Editing a nanobody against a DUF1798 family protein

The target was a DUF1798 family protein from Bacillaceae. The site covered several helical stretches and neighbouring loops, with a mix of hydrophobic, polar and charged side chains.

Target sequence: MSKTEALALTEQMLKLLDEINDLYEEVRATKKECDFTNEVEPFAKKADELTDSWQQRIEAVIQNEQGHFTGERHVGQVVENIRQLSVQAFYWSTSYSRFKGYLQSTQFLLKTMERQLKESE

Starting nanobody: QVQLQESGGGLVQPGGSLRLSCTASESLSNFYYIGWYRQISGKERELVARIWIGNGYTDYSDSVKGRFTITRDNTKNTVYLQMNSLKRGDTAVYYCNAFRRKGYSSSEIWGQGTQVTVSS

Predicted structure:
Amino acid sequence: MSKTEALALTEQMLKLLDEINDLYEEVRATKKECDFTNEVEPFAKKADELTDSWQQRIEAVIQNEQGHFTGERHVGQVVENIRQLSVQAFYWSTSYSRFKGYLQSTQFLLKTMERQLKESE
Amino acid sequence: QVQLQESGGGLVQPGGSLRLSCTASESLSNFYYIGWYRQISGKERELVARIWIGNGYTDYSDSVKGRFTITRDNTKNTVYLQMNSLKRGDTAVYYCNAFRRKGYSSSEIWGQGTQVTVSS
Repeated sequence: MSKTEALALTEQMLKLLDEINDLYEEVRATKKECDFTNEVEPFAKKADELTDSWQQRIEAVIQNEQGHFTGERHVGQVVENIRQLSVQAFYWSTSYSRFKGYLQSTQFLLKTMERQLKESE
Repeated sequence: QVQLQESGGGLVQPGGSLRLSCTASESLSNFYYIGWYRQISGKERELVARIWIGNGYTDYSDSVKGRFTITRDNTKNTVYLQMNSLKRGDTAVYYCNAFRRKGYSSSEIWGQGTQVTVSS
């Protein structure tokens, strides 16, 4: 039950990361000045809620795996990266190479955890 | 309730320097970003500088790039704006501004403002 929920949330996190990337690419290409109240704040709140739920479930799975879960030490890094990326995506002046570097490393970590959750089903 | 307290404003001659401070009533780690806006008399508030807490990245408006530097001290819950080579056009009320992660009804926080006057 906990692993099934953690897997579903991990897949939602990967979809969120794709959404963040698409948003940034659009904002970067158009140099759009996004509205804080109607765009930035609601998106950031949605991302933070999903990320908190994911963290809770993945940490429960890790505790039950007794140290056999790859990526355990990177959970906090994924959380911080998503929180920052979900807001930074709205600002066209954010460094492209820095943004993509964090996004790609976060995606890699999430995909690694997704594979491990599927293997242990 | 989260508060931001600014200090460091004042009167300075053109070419002079000032350093603004913004101290948060809680850990800086609770924010996505903290920064500075200014309001020039008769105009709308505009971004001056912003620091992203999670990764330390900084944004500057074009009008202040190369002259202003935003930094932070996590141990003092404080963000600084070093303003060098000040011009008369920098005269404004400077507001500390933050985007707090939690407390949705007050997630955008503003300080009360500090006056900076650049005059000969």

All structures and binding outcomes here came from computational prediction rather than measurement. Numbering is sequential along each chain and follows no antibody scheme.

In the starting model, the binder's CDR1 lay against target Ala44, Arg83 and Val87, its CDR2 touched the stretch from Val87 to Tyr102, and its CDR3 mostly met the stretch from Phe36 to Asp48. Each step edited the parent, meaning the best design so far, and was compared with it.

1. W52I + Y57F, both in CDR2, decreased predicted affinity. Binder Trp52 had rested on target Val87, Gln88 and Tyr91, while binder Tyr57 had touched Arg98 and hydrogen-bonded to the Ser95 backbone. The variant could not be placed reliably. Losing the broad indole, the hydroxyl or both may have been responsible.

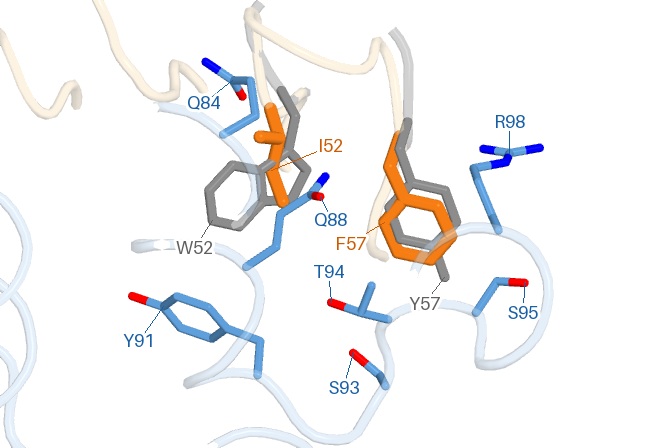
W52I + Y57F overlaid on the parent's pose near target Gln88, Tyr91, Ser95 and Arg98, with old side chains gray, new ones orange and target residues blue. Throughout, dashed lines are the polar contacts of just the one model drawn; a bond that most other predictions lack is treated as absent in the text.

2. Y32R + Y104F, in CDR1 and CDR3, was predicted to be strongly deleterious. Binder Tyr32 had contacted target Ala44, Arg83 and Val87, and binder Tyr104 had made a hydrogen bond from its backbone to target Lys45. No dependable complex emerged. Phenylalanine could in principle keep a backbone bond, so repulsion between the new arginine and target Arg83 was a plausible but unproven cause.

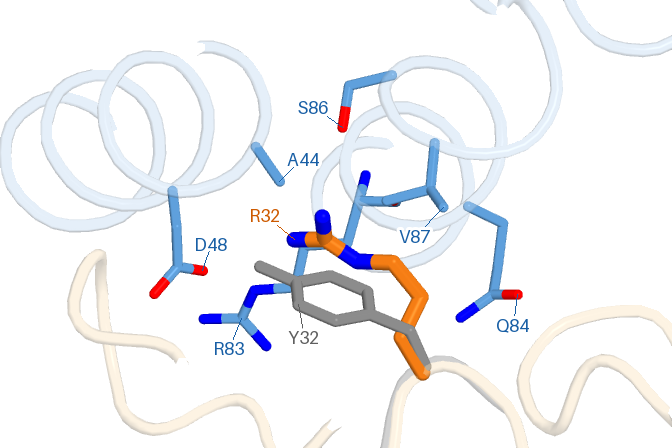
Y32R overlaid on the parent's pose beside target Ala44, Arg83 and Val87.

3. With F99V + S106L in CDR3, computed binding went up, and this became the parent. Binder Phe99 had touched target Phe36, Val40, Ala44 and Val87, of which the smaller valine kept only Phe36. Binder Leu106 settled against target Phe36 and Glu41, where serine had made no lasting contact. Elsewhere, binder Arg50 and Tyr104 gained hydrogen bonds to target Ser93 and Asp52 respectively, while binder Tyr57 lost its bond to Ser95. This suggested that the whole interface had shifted.

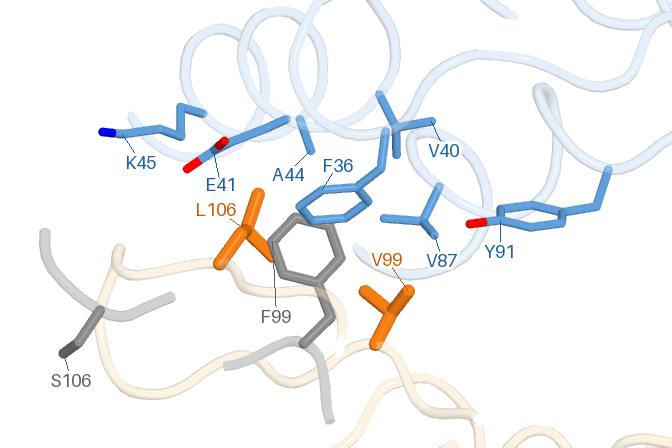
F99V + S106L with target Phe36, Val40, Glu41, Ala44 and Val87.

4. W52Y + E108D, in CDR2 and CDR3, scored far below the parent. Binder Trp52 had covered target Val87, Gln88 and Tyr91, and binder Glu108 had leaned on target Phe36. The variant's placement was uncertain. Both edits kept the general chemistry but shrank the side chain, so size probably mattered in at least one position.

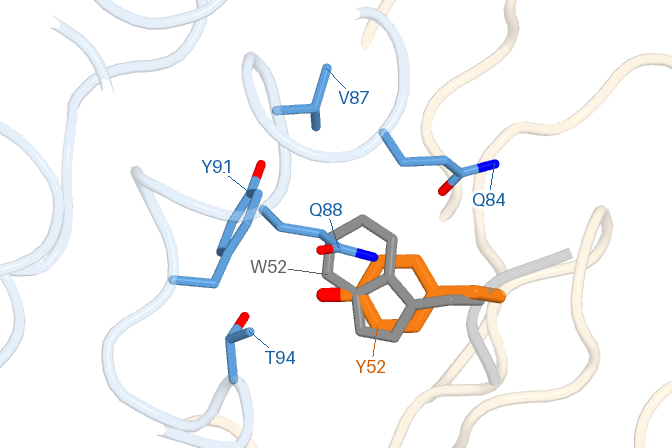
W52Y with target Val87, Gln88 and Tyr91.

5. Y33F in CDR1 was predicted to be neutral and was not carried forward. Either ring sat against target Tyr91, which suggested that the binder's hydroxyl contributed little here.

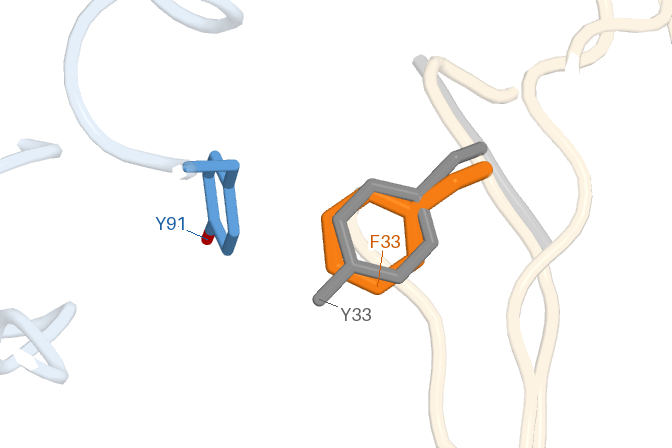
Y33F beside target Tyr91.

6. Predicted affinity decreased with the CDR3 reversion L106S. Leucine's packing against target Phe36 and Glu41 gave way to a glancing touch on Glu41. Binder Tyr104 also lost hold of target Asp52, although binder Arg101 gained a salt bridge to target Glu80. This isolated a benefit of leucine in the presence of binder Val99, perhaps from steadying the loop.

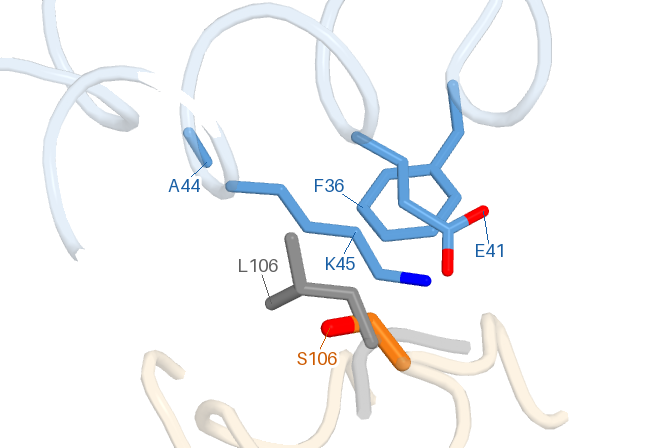
L106S with target Phe36, Glu41, Ala44 and Lys45.

7. Y57L + V99E, in CDR2 and CDR3, was expected to reduce affinity sharply. Binder Tyr57 now lay against target Arg98 and Tyr102, hydrogen-bonding to the latter, and binder Val99 touched target Phe36. The new contacts could not be trusted. Leucine lacks the hydroxyl for that bond, and glutamate would bring charge to a hydrophobic contact, so either could have hurt.

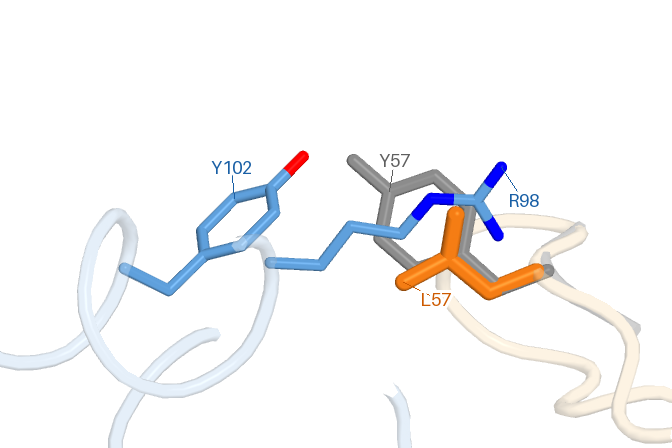
Y57L overlaid on the parent's pose near target Arg98 and Tyr102.

8. Computed binding went down steeply with G54A + D59R in CDR2. Binder Gly54 had only grazed target Glu80 and Gln84, while binder Asp59 had rested on target Ser93. With no convincing arrangement for the variant, lost glycine flexibility and a bulky charge reversal both remained possible explanations.

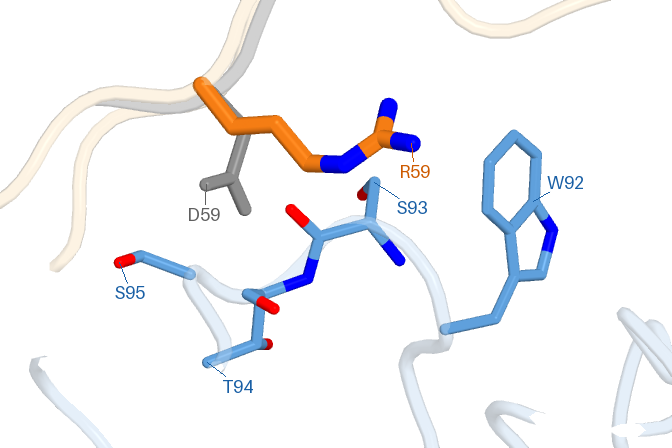
D59R overlaid on the parent's pose near target Trp92, Ser93, Thr94 and Ser95.

9. Y104I in CDR3 scored below the parent. The tyrosine had lain against target Asp48 and Asp52 and hydrogen-bonded to Asp52, whereas isoleucine found no consistent partner. A new salt bridge from binder Arg101 to target Glu80 did not compensate. This acidic patch appeared to suit a longer side chain able to donate a hydrogen bond.

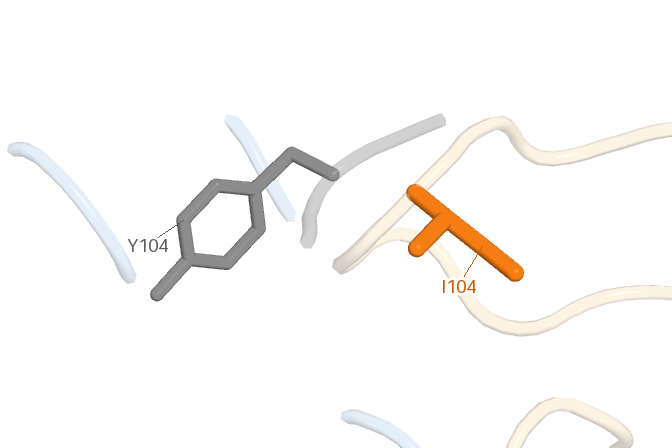
Y104I, with the parent overlaid on the variant's pose.

10. R50G + R101N, in CDR2 and CDR3, greatly decreased predicted affinity. Binder Arg50 had contacted target Tyr91 and hydrogen-bonded to Ser93. Binder Arg101 had formed a salt bridge with target Asp48, despite the like charge of Arg83 nearby. The variant had no well-defined position on the target, and the cost could not be divided between the two lost arginines.

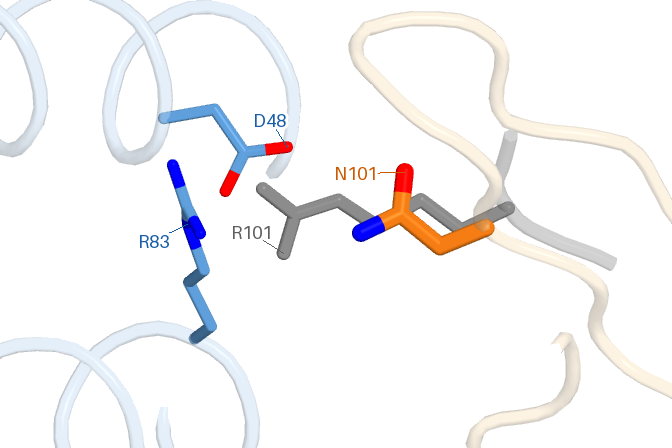
R101N with target Asp48 and Arg83.

11. R50N alone was predicted to be deleterious. This CDR2 position lost its contacts with target Tyr91 and Ser93, probably because asparagine was too short to reach them. A new hydrogen bond from the backbone of binder Thr58 to target Arg98 did not make up the difference.

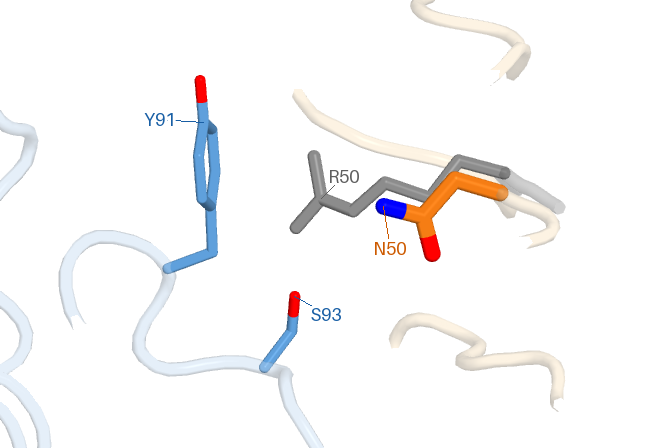
R50N with target Tyr91 and Ser93.

12. Y32W in CDR1 was expected to reduce affinity. Tyrosine had sat against target Arg83 and Val87, whereas tryptophan kept Val87 and exchanged Arg83 for Gln84 and Gln88. The larger ring still packed against the target, so the contacts did not clearly explain the decline.

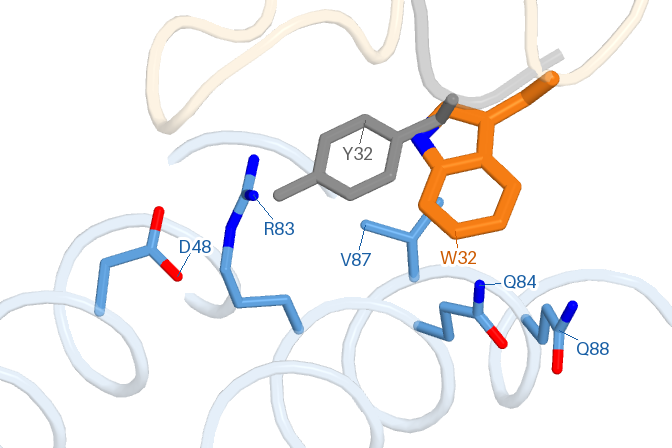
Y32W with target Arg83, Gln84, Val87 and Gln88.

13. R50Y + L106I, in CDR2 and CDR3, scored about level with the parent, which was retained. Binder Tyr50 reproduced arginine's contact with target Tyr91 and its hydrogen bond to Ser93, consistent with reach mattering more than charge. Binder Ile106 met target Ala44 and Lys45 instead of Phe36 and Glu41, and binder Tyr33 gained a hydrogen bond to target Tyr91. Opposing effects could have cancelled.

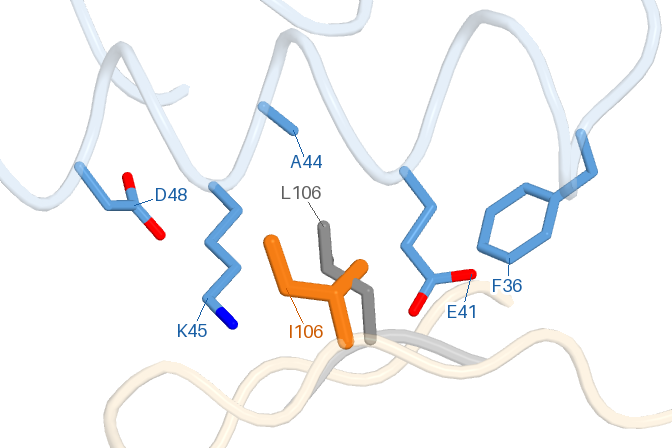
L106I with target Phe36, Glu41, Ala44 and Lys45.

14. Y57D in CDR2 increased predicted affinity and was carried forward. Aspartate gave up tyrosine's contacts with target Tyr102 but stayed against Arg98, adding a salt bridge to it and a hydrogen bond to Gln88. Nearby, binder Asn55 gained contacts with target Gln84, Gln88 and Tyr102. Pairing an acid with the target's arginine was the likeliest source of the gain.

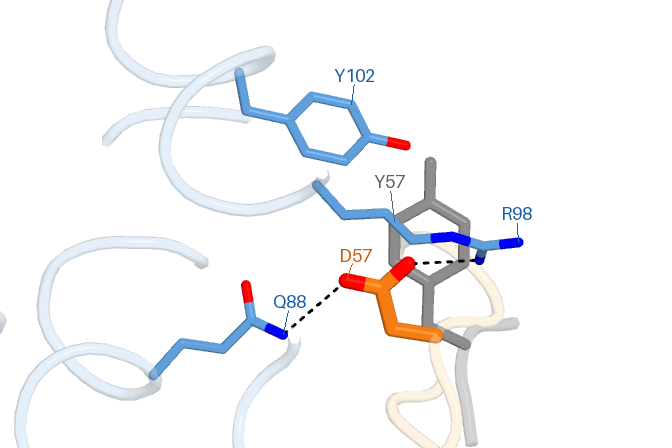
Y57D with target Gln88, Arg98 and Tyr102.

15. G54R + Y104R, in CDR2 and CDR3, was predicted to be beneficial and was kept. Where glycine had merely brushed target Gln84, binder Arg54 reached target Glu80 and hydrogen-bonded to Asn81. Binder Arg104 dropped tyrosine's contacts with target Lys45 and Asp48, kept Glu49 and Asp52, and formed a salt bridge with Asp52. Binder Tyr32 gained a hydrogen bond to the target's Arg83 backbone, while binder Asn55 released Gln84 and Gln88. Both edits put positive charge near target acids, but neither was tested alone.

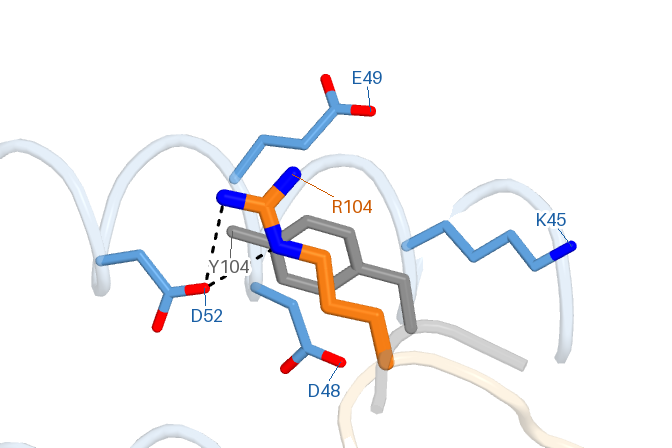
Y104R with target Lys45, Asp48, Glu49 and Asp52.

The best design overall carried G54R + Y57D + F99V + Y104R + S106L. It scored far above the starting nanobody, and its interface was modelled with confidence.

Final sequence: QVQLQESGGGLVQPGGSLRLSCTASESLSNFYYIGWYRQISGKERELVARIWIRNGDTDYSDSVKGRFTITRDNTKNTVYLQMNSLKRGDTAVYYCNAVRRKGRSLSEIWGQGTQVTVSS

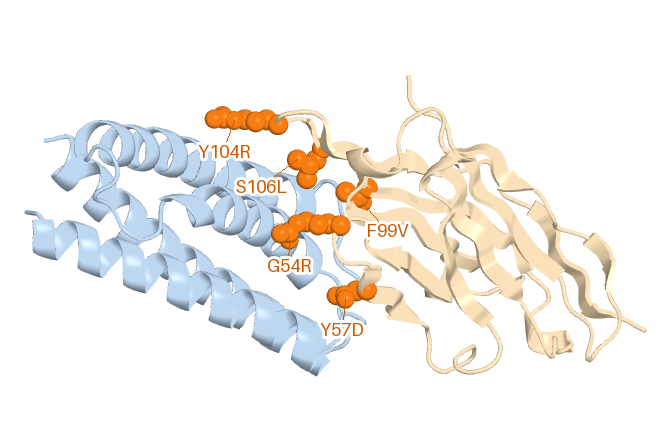
The final complex, with the target pale blue, the binder pale orange and side chains that differ from the start as orange spheres.

For this target, the predictions favored an aromatic centre, with binder Tyr32, Tyr33 and Trp52 covering target Arg83, Val87, Gln88 and Tyr91. Around it they favored complementary charges: binder Asp57 against target Arg98, and binder Arg54 and Arg104, supported as a pair, near target Glu80 and Asp52. Binder Arg101 retained its salt bridge to target Asp48. Binder position 50 seemed to need a long hydrogen-bond donor reaching target Ser93, while binder Val99 and Glu108 covered target Phe36. Leucine was preferred to serine at binder position 106, although it was not among the final model's steady contacts.

The predictions argued against a short side chain at binder position 50, isoleucine at 104 and tryptophan at 32. Shrinking binder Trp52 or Glu108, removing Arg101, placing charge at 32 or 99, and reversing the charge at 59 also looked risky, though that evidence came only from paired edits.